# Design review of a nanobody against ribosome hibernation promoting factor

The chemical problem at this site was to cover aromatic and aliphatic side chains while accommodating the polar groups among them. The target, ribosome hibernation promoting factor from Candidatus Cloacimonadota, presented a largely helical surface where Pro15, Ile16, Tyr19, Met70 and Tyr71 lay alongside the acidic Asp69 and Asp75.

Target sequence: MQITITARHFELTDPIKEYAEGAIRGLKKYFDHIIIAEMILQVEKNRNIAELNLRVKKLTLVAKARENDMYTAIDSVVRKMERQIKRKIGKMKNHHSNGKVALKKLDSVEFETPNIIRKSLKPVELDLDNAIDAISKSQDDFFIFKNVGADNVTMVKKIKDGFEVIEIQ

Starting nanobody: QVQLQESGGGLVQAGGSLRLSCAASGTISSIALMGWYRQAPGKEREFVATIYYDGLIIYADSVKGRFTISRDNAKNTVYLQMNSLKPEDTAVYYCAVQLKQQFQIDYWGQGTQVTVSS

Co-folded model of the target and the binder:
Amino acid sequence: MQITITARHFELTDPIKEYAEGAIRGLKKYFDHIIIAEMILQVEKNRNIAELNLRVKKLTLVAKARENDMYTAIDSVVRKMERQIKRKIGKMKNHHSNGKVALKKLDSVEFETPNIIRKSLKPVELDLDNAIDAISKSQDDFFIFKNVGADNVTMVKKIKDGFEVIEIQ
Amino acid sequence: QVQLQESGGGLVQAGGSLRLSCAASGTISSIALMGWYRQAPGKEREFVATIYYDGLIIYADSVKGRFTISRDNAKNTVYLQMNSLKPEDTAVYYCAVQLKQQFQIDYWGQGTQVTVSS
Repeated sequence: MQITITARHFELTDPIKEYAEGAIRGLKKYFDHIIIAEMILQVEKNRNIAELNLRVKKLTLVAKARENDMYTAIDSVVRKMERQIKRKIGKMKNHHSNGKVALKKLDSVEFETPNIIRKSLKPVELDLDNAIDAISKSQDDFFIFKNVGADNVTMVKKIKDGFEVIEIQ
Repeated sequence: QVQLQESGGGLVQAGGSLRLSCAASGTISSIALMGWYRQAPGKEREFVATIYYDGLIIYADSVKGRFTISRDNAKNTVYLQMNSLKPEDTAVYYCAVQLKQQFQIDYWGQGTQVTVSS
């Protein structure tokens, strides 16, 4: 398993790096077929964000967590990933079990279901100029708001040389 | 504030053993890790061993199999059992604590001298 830890908007320190790598290696107890693990750690205002991407054969599994400290964010994202993994193993039970750990059965399993993260948001009321200013200062690639001038929900999205505005009727 | 008190250093012959301890006091409810670093004369401080709040333990390669870190959570005390000591282990050993809200080691002990003679 190849492990990469990336830090954004803070300096990655050895204690955090070692903790993140150790937490990811703990997932290997559950299966040997993780090829690539990438954890992205971010600080945004007062929030600590951990995103974990796993490549397992042909599938990519993704989990994300936001917490009040980076250690808890790492724990949360690894726990979320562990639950996704265990659920997929549970659906693919082998009735010829001979005392082997259920995780070994992943050798014959293909992960074809996309990882689905559901979010709910309440759009804030802004004009377009303020929305562009907000996304310009954010690490997010898009921003959704209630456009006061158009009386609709609008998304502004970062593109290579500017912004794309998408109005939802 | 966290305060750290190390003990257990001293002089020992090569092949001998020592046990270091470090008690943490003060505002300790959010400790992420406790561990040990060391600094030999003329060298930079180097990592030895860390135990994290969830029980994860990391050792430096130079001490694996010889040193054992452990923790008493009720006393907020970390221990370093040092076996098969070598003259290269001679250093000032520092207790280290990082809080969960921080990104680097926040608190250091005053250090305890370990001297391993030939």

Every structure and effect reported here rests on computation, not measurement. Numbering runs sequentially along each chain and follows no antibody scheme. In each round, a script made one mutation in the reference, meaning the best design so far.

## Round 1: L33F

The L33F variant showed greatly reduced predicted binding. In the starting design, Leu33 of the binder's CDR1 rested against target Pro15, whereas the variant could not be placed reliably on the target. Phenylalanine is also hydrophobic, so its larger, flatter shape was the likelier difficulty. Leu33 stayed.

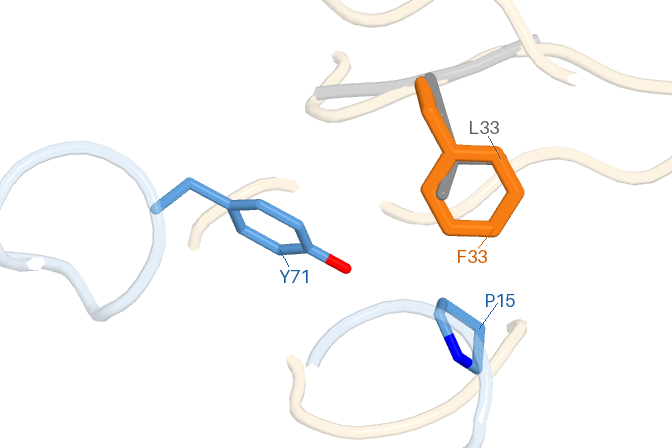
L33F is shown with the old side chain in gray, the new one in orange, and target Pro15 and Tyr71 in blue. Here and below, any dashes link polar atoms that lie close in one sampled model; only those that persist from model to model count as bonds in the text.

## Round 2: D54F

What D54F did to modelled binding was weaken it severely. Binder Asp54, in CDR2, had touched and hydrogen-bonded to target Tyr19 while lying near the like charge of target Asp75. Phenylalanine removed that charge but gave no dependable complex, which suggested that a bulky, nonpolar ring did not suit these polar surroundings. The mutation was dropped.

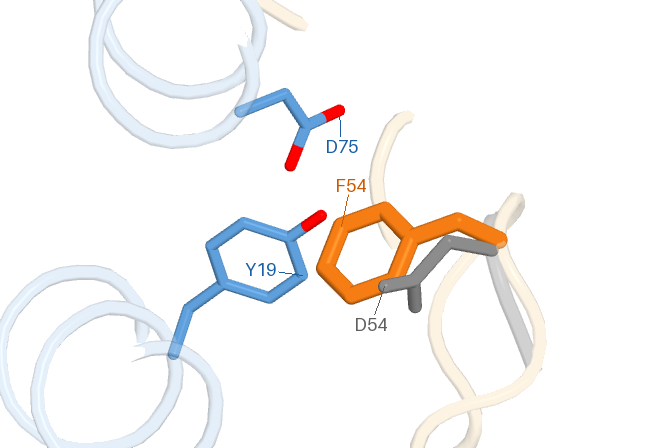
D54F is laid onto the earlier design's pose beside target Tyr19 and Asp75.

## Round 3: Y52F

When Y52F was introduced, the prediction was much looser binding. Tyr52 in the binder's CDR2 had lain against target Tyr19 and Tyr71 and hydrogen-bonded to the backbone of target Pro15. The variant's placement was uncertain, but because phenylalanine lacks only the hydroxyl, that hydrogen bond was probably an important anchor. Tyr52 was retained.

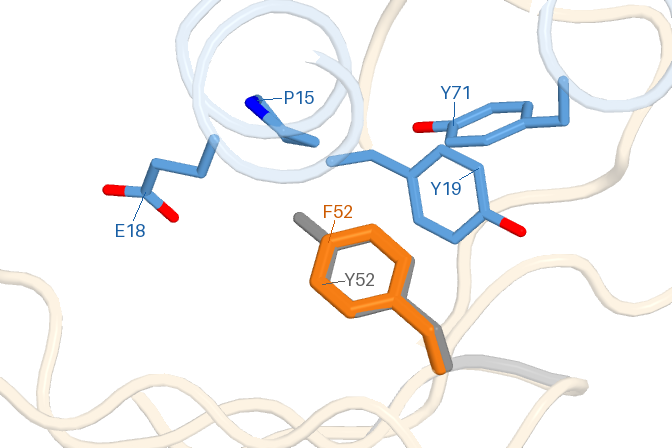
Y52F is shown among target Pro15, Glu18, Tyr19 and Tyr71.

## Round 4: A32Y

A32Y was evaluated for its computed effect on binding, and the call was strongly unfavorable. The methyl group of binder Ala32, in CDR1, had sat against target Tyr71. No convincing arrangement emerged with tyrosine, plausibly because a space fitted to a methyl could not take a phenol ring. The reference was unchanged.

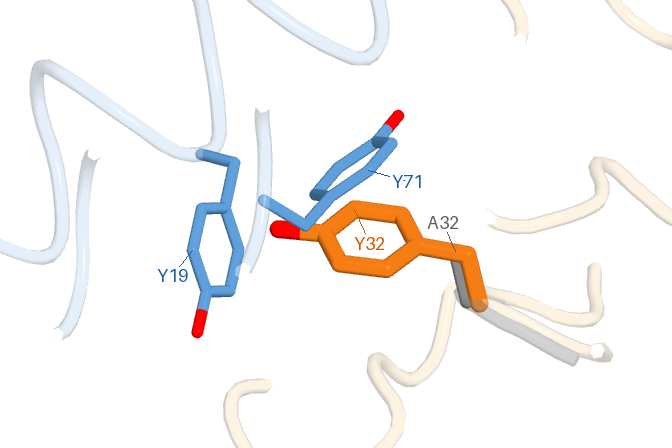
A32Y is superimposed on the earlier pose with target Tyr19 and Tyr71.

## Round 5: Y52S

Predicted binding after Y52S was far worse than that of the reference, and the complex was poorly defined. Serine kept a hydroxyl, but was probably too short to reach the backbone of target Pro15 or cover target Tyr19 and Tyr71. Together with Y52F, this suggested that the hydroxyl had to be held out at the length of a ring. The binder kept Tyr52.

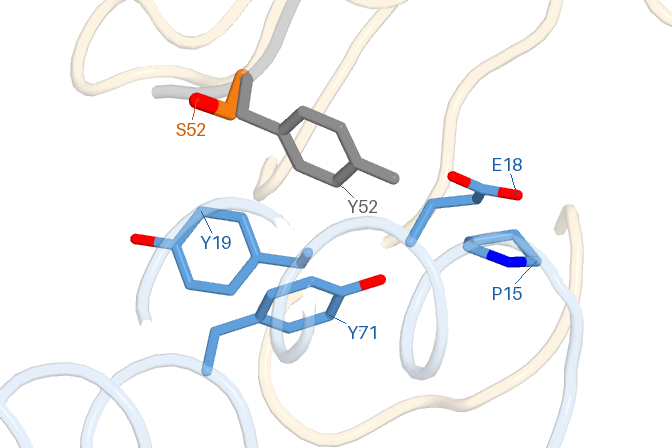
Y52S is overlaid on the earlier pose near target Pro15, Glu18, Tyr19 and Tyr71.

## Round 6: D54R

With the binder carrying D54R, its expected affinity rose. Arg54 gave up the aspartate's contacts with target Tyr19 and settled against target Asp75 in a salt bridge, although this put it near the positive charge of target Arg79. Binder Ile58 also gained contact with target Glu18.

One plausible reason for the gain was that the position stayed polar while ceasing to repel target Asp75. This round alone could not separate that relief from the new contacts. The D54R variant became the reference.

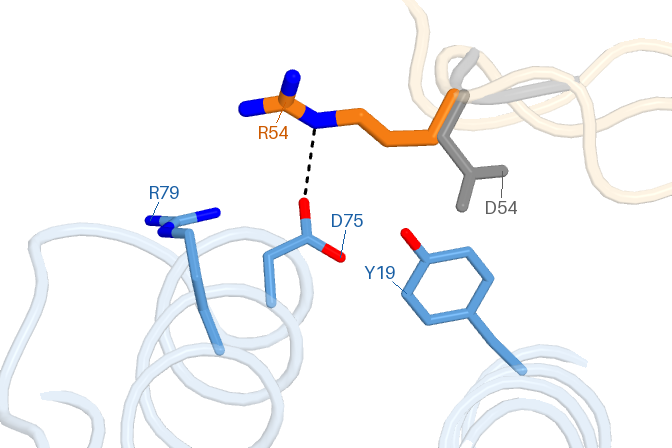
D54R is shown with target Tyr19, Asp75 and Arg79.

## Round 7: Y53T

The Y53T variant showed a steep loss of modelled binding. In the reference, Tyr53 of the binder's CDR2 pressed against target Tyr19 and Tyr71, and hydrogen-bonded to the target's Tyr71 backbone and Asp75. Threonine yielded no trustworthy placement, and its short side chain presumably could not span those partners. Tyr53 stayed.

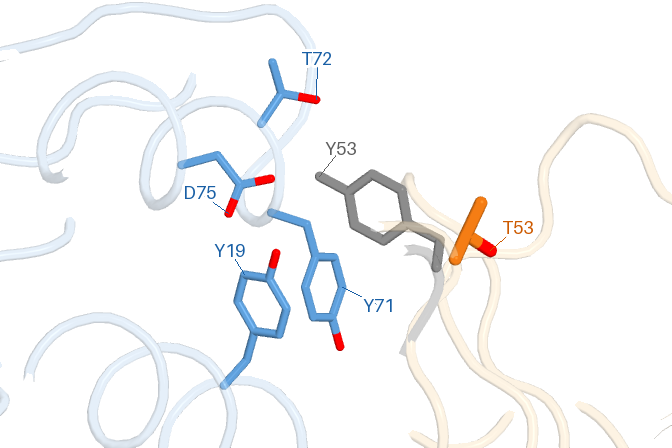
Y53T appears alongside target Tyr19, Tyr71, Thr72 and Asp75.

## Round 8: Q98Y

What Q98Y did to predicted binding was weaken it sharply. Binder Gln98, in CDR3, had met target Tyr71 through both packing and hydrogen bonding. The variant had no well-defined binding mode, perhaps because a rigid phenol could not reproduce the geometry of a slimmer, flexible amide. Gln98 was kept.

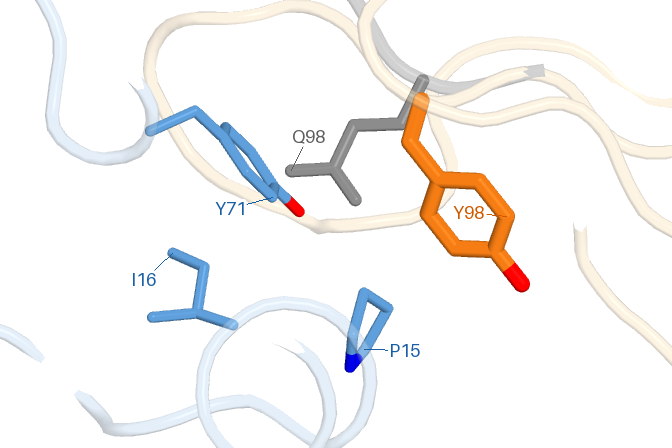
Q98Y is laid onto the earlier pose with target Pro15, Ile16 and Tyr71.

## Round 9: L56P

Introducing L56P gave much looser computed binding. Leu56 in the binder's CDR2 had covered target Tyr19 and Gly22, where glycine's lack of a side chain leaves the helix surface open. With proline, the binder's position was uncertain. Lost hydrophobic reach or a distorted loop backbone could each have been responsible, and the mutation was discarded.

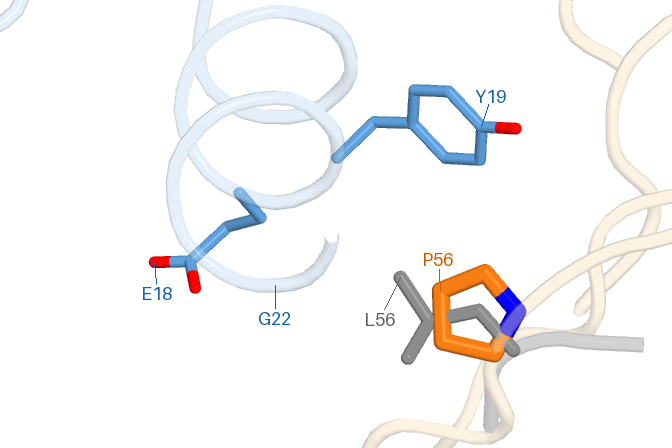
L56P is superimposed on the earlier pose beside target Glu18, Tyr19 and Gly22.

## Round 10: Y53I

Y53I was assessed for its predicted effect on binding, and the verdict was heavily unfavorable, with no reliable complex to inspect. Isoleucine offered hydrophobic bulk, but neither a flat ring for target Tyr71 nor a hydroxyl for target Asp75. Polar and nonpolar branched residues had now both fared poorly, suggesting a need for tyrosine's length, ring or hydroxyl. The binder retained Tyr53.

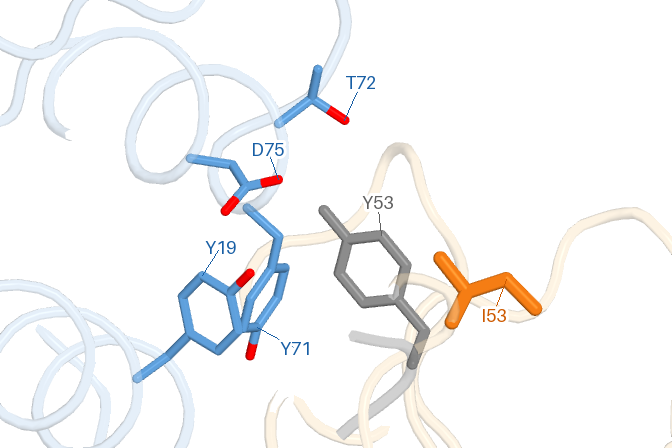
Y53I is drawn with target Tyr19, Tyr71, Thr72 and Asp75.

## Round 11: I58L

Modelled binding after I58L was about on par with that of the reference. At this CDR2 position, the binder's leucine leaned on target Glu18, as isoleucine had. The contact apparently depended little on where the aliphatic chain branched. With no clear gain, Ile58 remained.

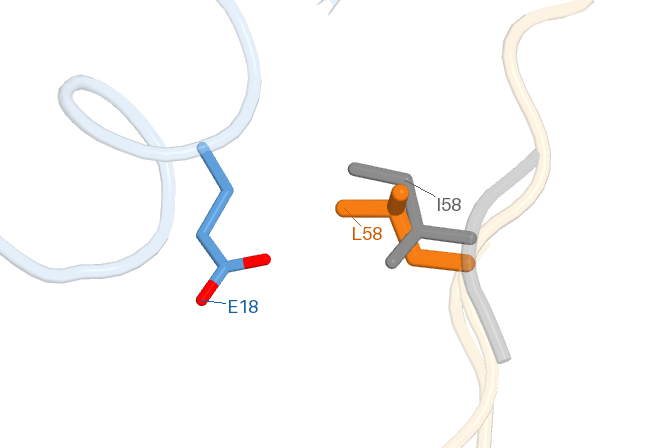
I58L is shown next to target Glu18.

## Round 12: R54N

With the binder carrying R54N, its expected affinity held roughly steady. Asn54 lost the salt bridge to target Asp75 and the like-charge approach to target Arg79, and instead touched and hydrogen-bonded to target Tyr19. Binder Tyr52 also stopped packing against target Pro15.

Asparagine thus made the original aspartate's contacts without its charge, yet matched arginine. The earlier gain may therefore have owed more to removing the negative charge than to the salt bridge itself. Arg54 stayed in the reference.

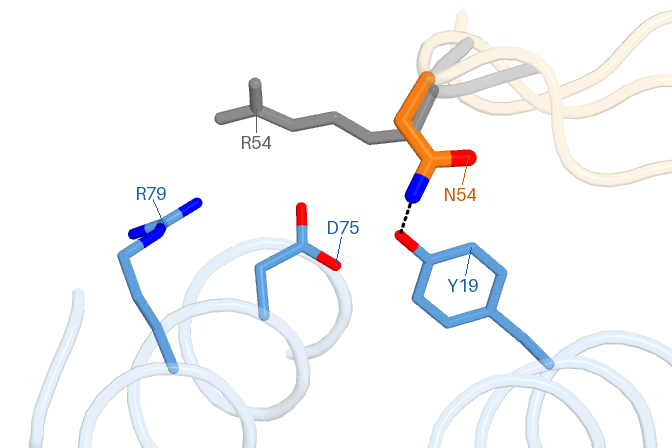
R54N appears with target Tyr19, Asp75 and Arg79.

## Round 13: A32G

The A32G variant showed far weaker predicted binding and could not be positioned with confidence. Glycine removed the methyl that had met target Tyr71 and may also have loosened the binder's CDR1. Since a much larger residue had also done badly, alanine seemed a close fit for the space, and it was kept.

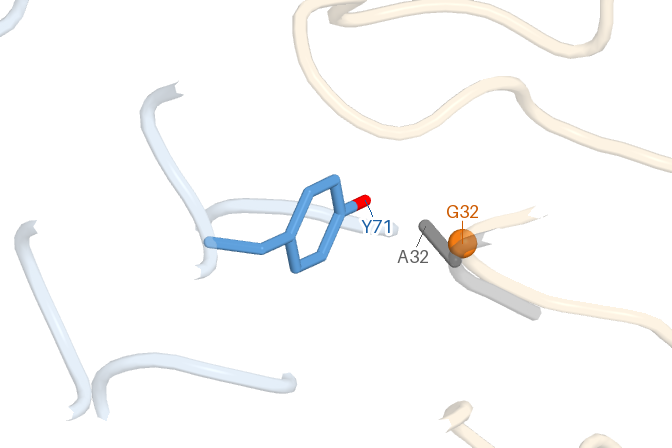
A32G is overlaid on the earlier pose beside target Tyr71.

## Round 14: K100Y

What K100Y did to computed binding was weaken it greatly. Binder Lys100, in CDR3, had lain against target Asp69, though without a modelled salt bridge. Tyrosine left the complex unresolved. Positive charge or flexibility may have mattered near that acid, but the contact alone did not explain so large a loss. Lys100 stayed.

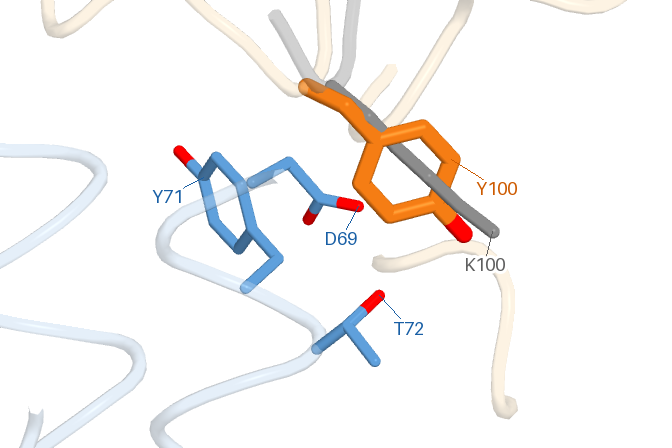
K100Y is laid onto the earlier pose with target Asp69, Tyr71 and Thr72.

## Round 15: F103Y

When F103Y was introduced, the prediction was tighter binding. Phe103 in the binder's CDR3 had nestled among target Phe10, Ile16, Val43 and Met70, with its backbone hydrogen-bonded to target Thr13. Tyr103 preserved all of this and added packing and a hydrogen bond with target Asn48.

The hydroxyl probably helped because it found a polar partner at the edge of a hydrophobic patch without costing the ring its contacts. The variant, carrying both D54R and F103Y, became the reference.

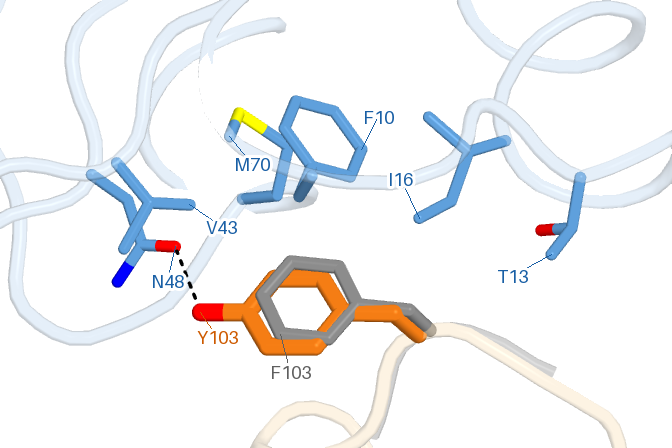
F103Y is shown among target Phe10, Thr13, Ile16, Val43, Asn48 and Met70.

## Round 16: L33G

L33G was evaluated for its modelled effect on binding, and the call was strongly unfavorable. Glycine removed the binder side chain that had covered target Pro15, and no credible binding mode emerged. Read with L33F, this suggested that the position needed a medium-sized hydrophobic group, although added loop flexibility could also have contributed. Leu33 was retained.

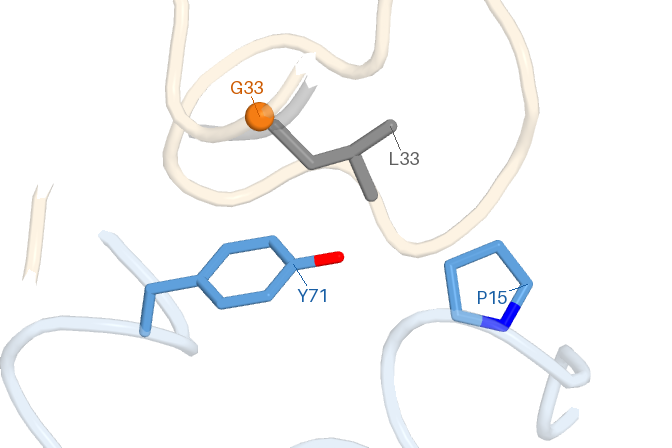
L33G is superimposed on the earlier pose with target Pro15 and Tyr71.

## The final design and what the predictions favored

The best design overall carried D54R and F103Y. It was predicted to bind better than the starting nanobody, with moderate confidence in the modelled interface.

Final sequence: QVQLQESGGGLVQAGGSLRLSCAASGTISSIALMGWYRQAPGKEREFVATIYYRGLIIYADSVKGRFTISRDNAKNTVYLQMNSLKPEDTAVYYCAVQLKQQYQIDYWGQGTQVTVSS

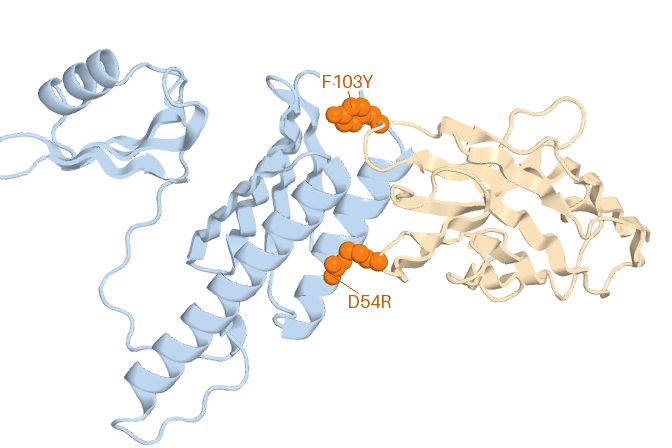
The whole final complex is shown with the target in pale blue, the binder in pale orange, and the D54R and F103Y side chains as orange spheres.

The predictions favored a close fit around target Pro15, Tyr19 and Tyr71. On the binder, that meant a small methyl at Ala32, aliphatic bulk at Leu33 and Leu56, hydrogen-bonding aromatic rings at Tyr52 and Tyr53, and an amide at Gln98, with Lys100 beside target Asp69. Every replacement tried at these positions was very costly, although only one or two were sampled at each.

Near target Asp75, the predictions favored a polar, nonacidic residue at binder position 54, with arginine and asparagine about equal. At binder position 103 they favored tyrosine, whose ring covered the hydrophobic patch while its hydroxyl reached target Asn48. Binder position 58 accepted either isoleucine or leucine.

On the same computed evidence, the binder changes to avoid were new aromatic rings at 32, 33, 54, 98 and 100, glycine at 32 or 33, proline at 56, and loss of either tyrosine at 52 or 53.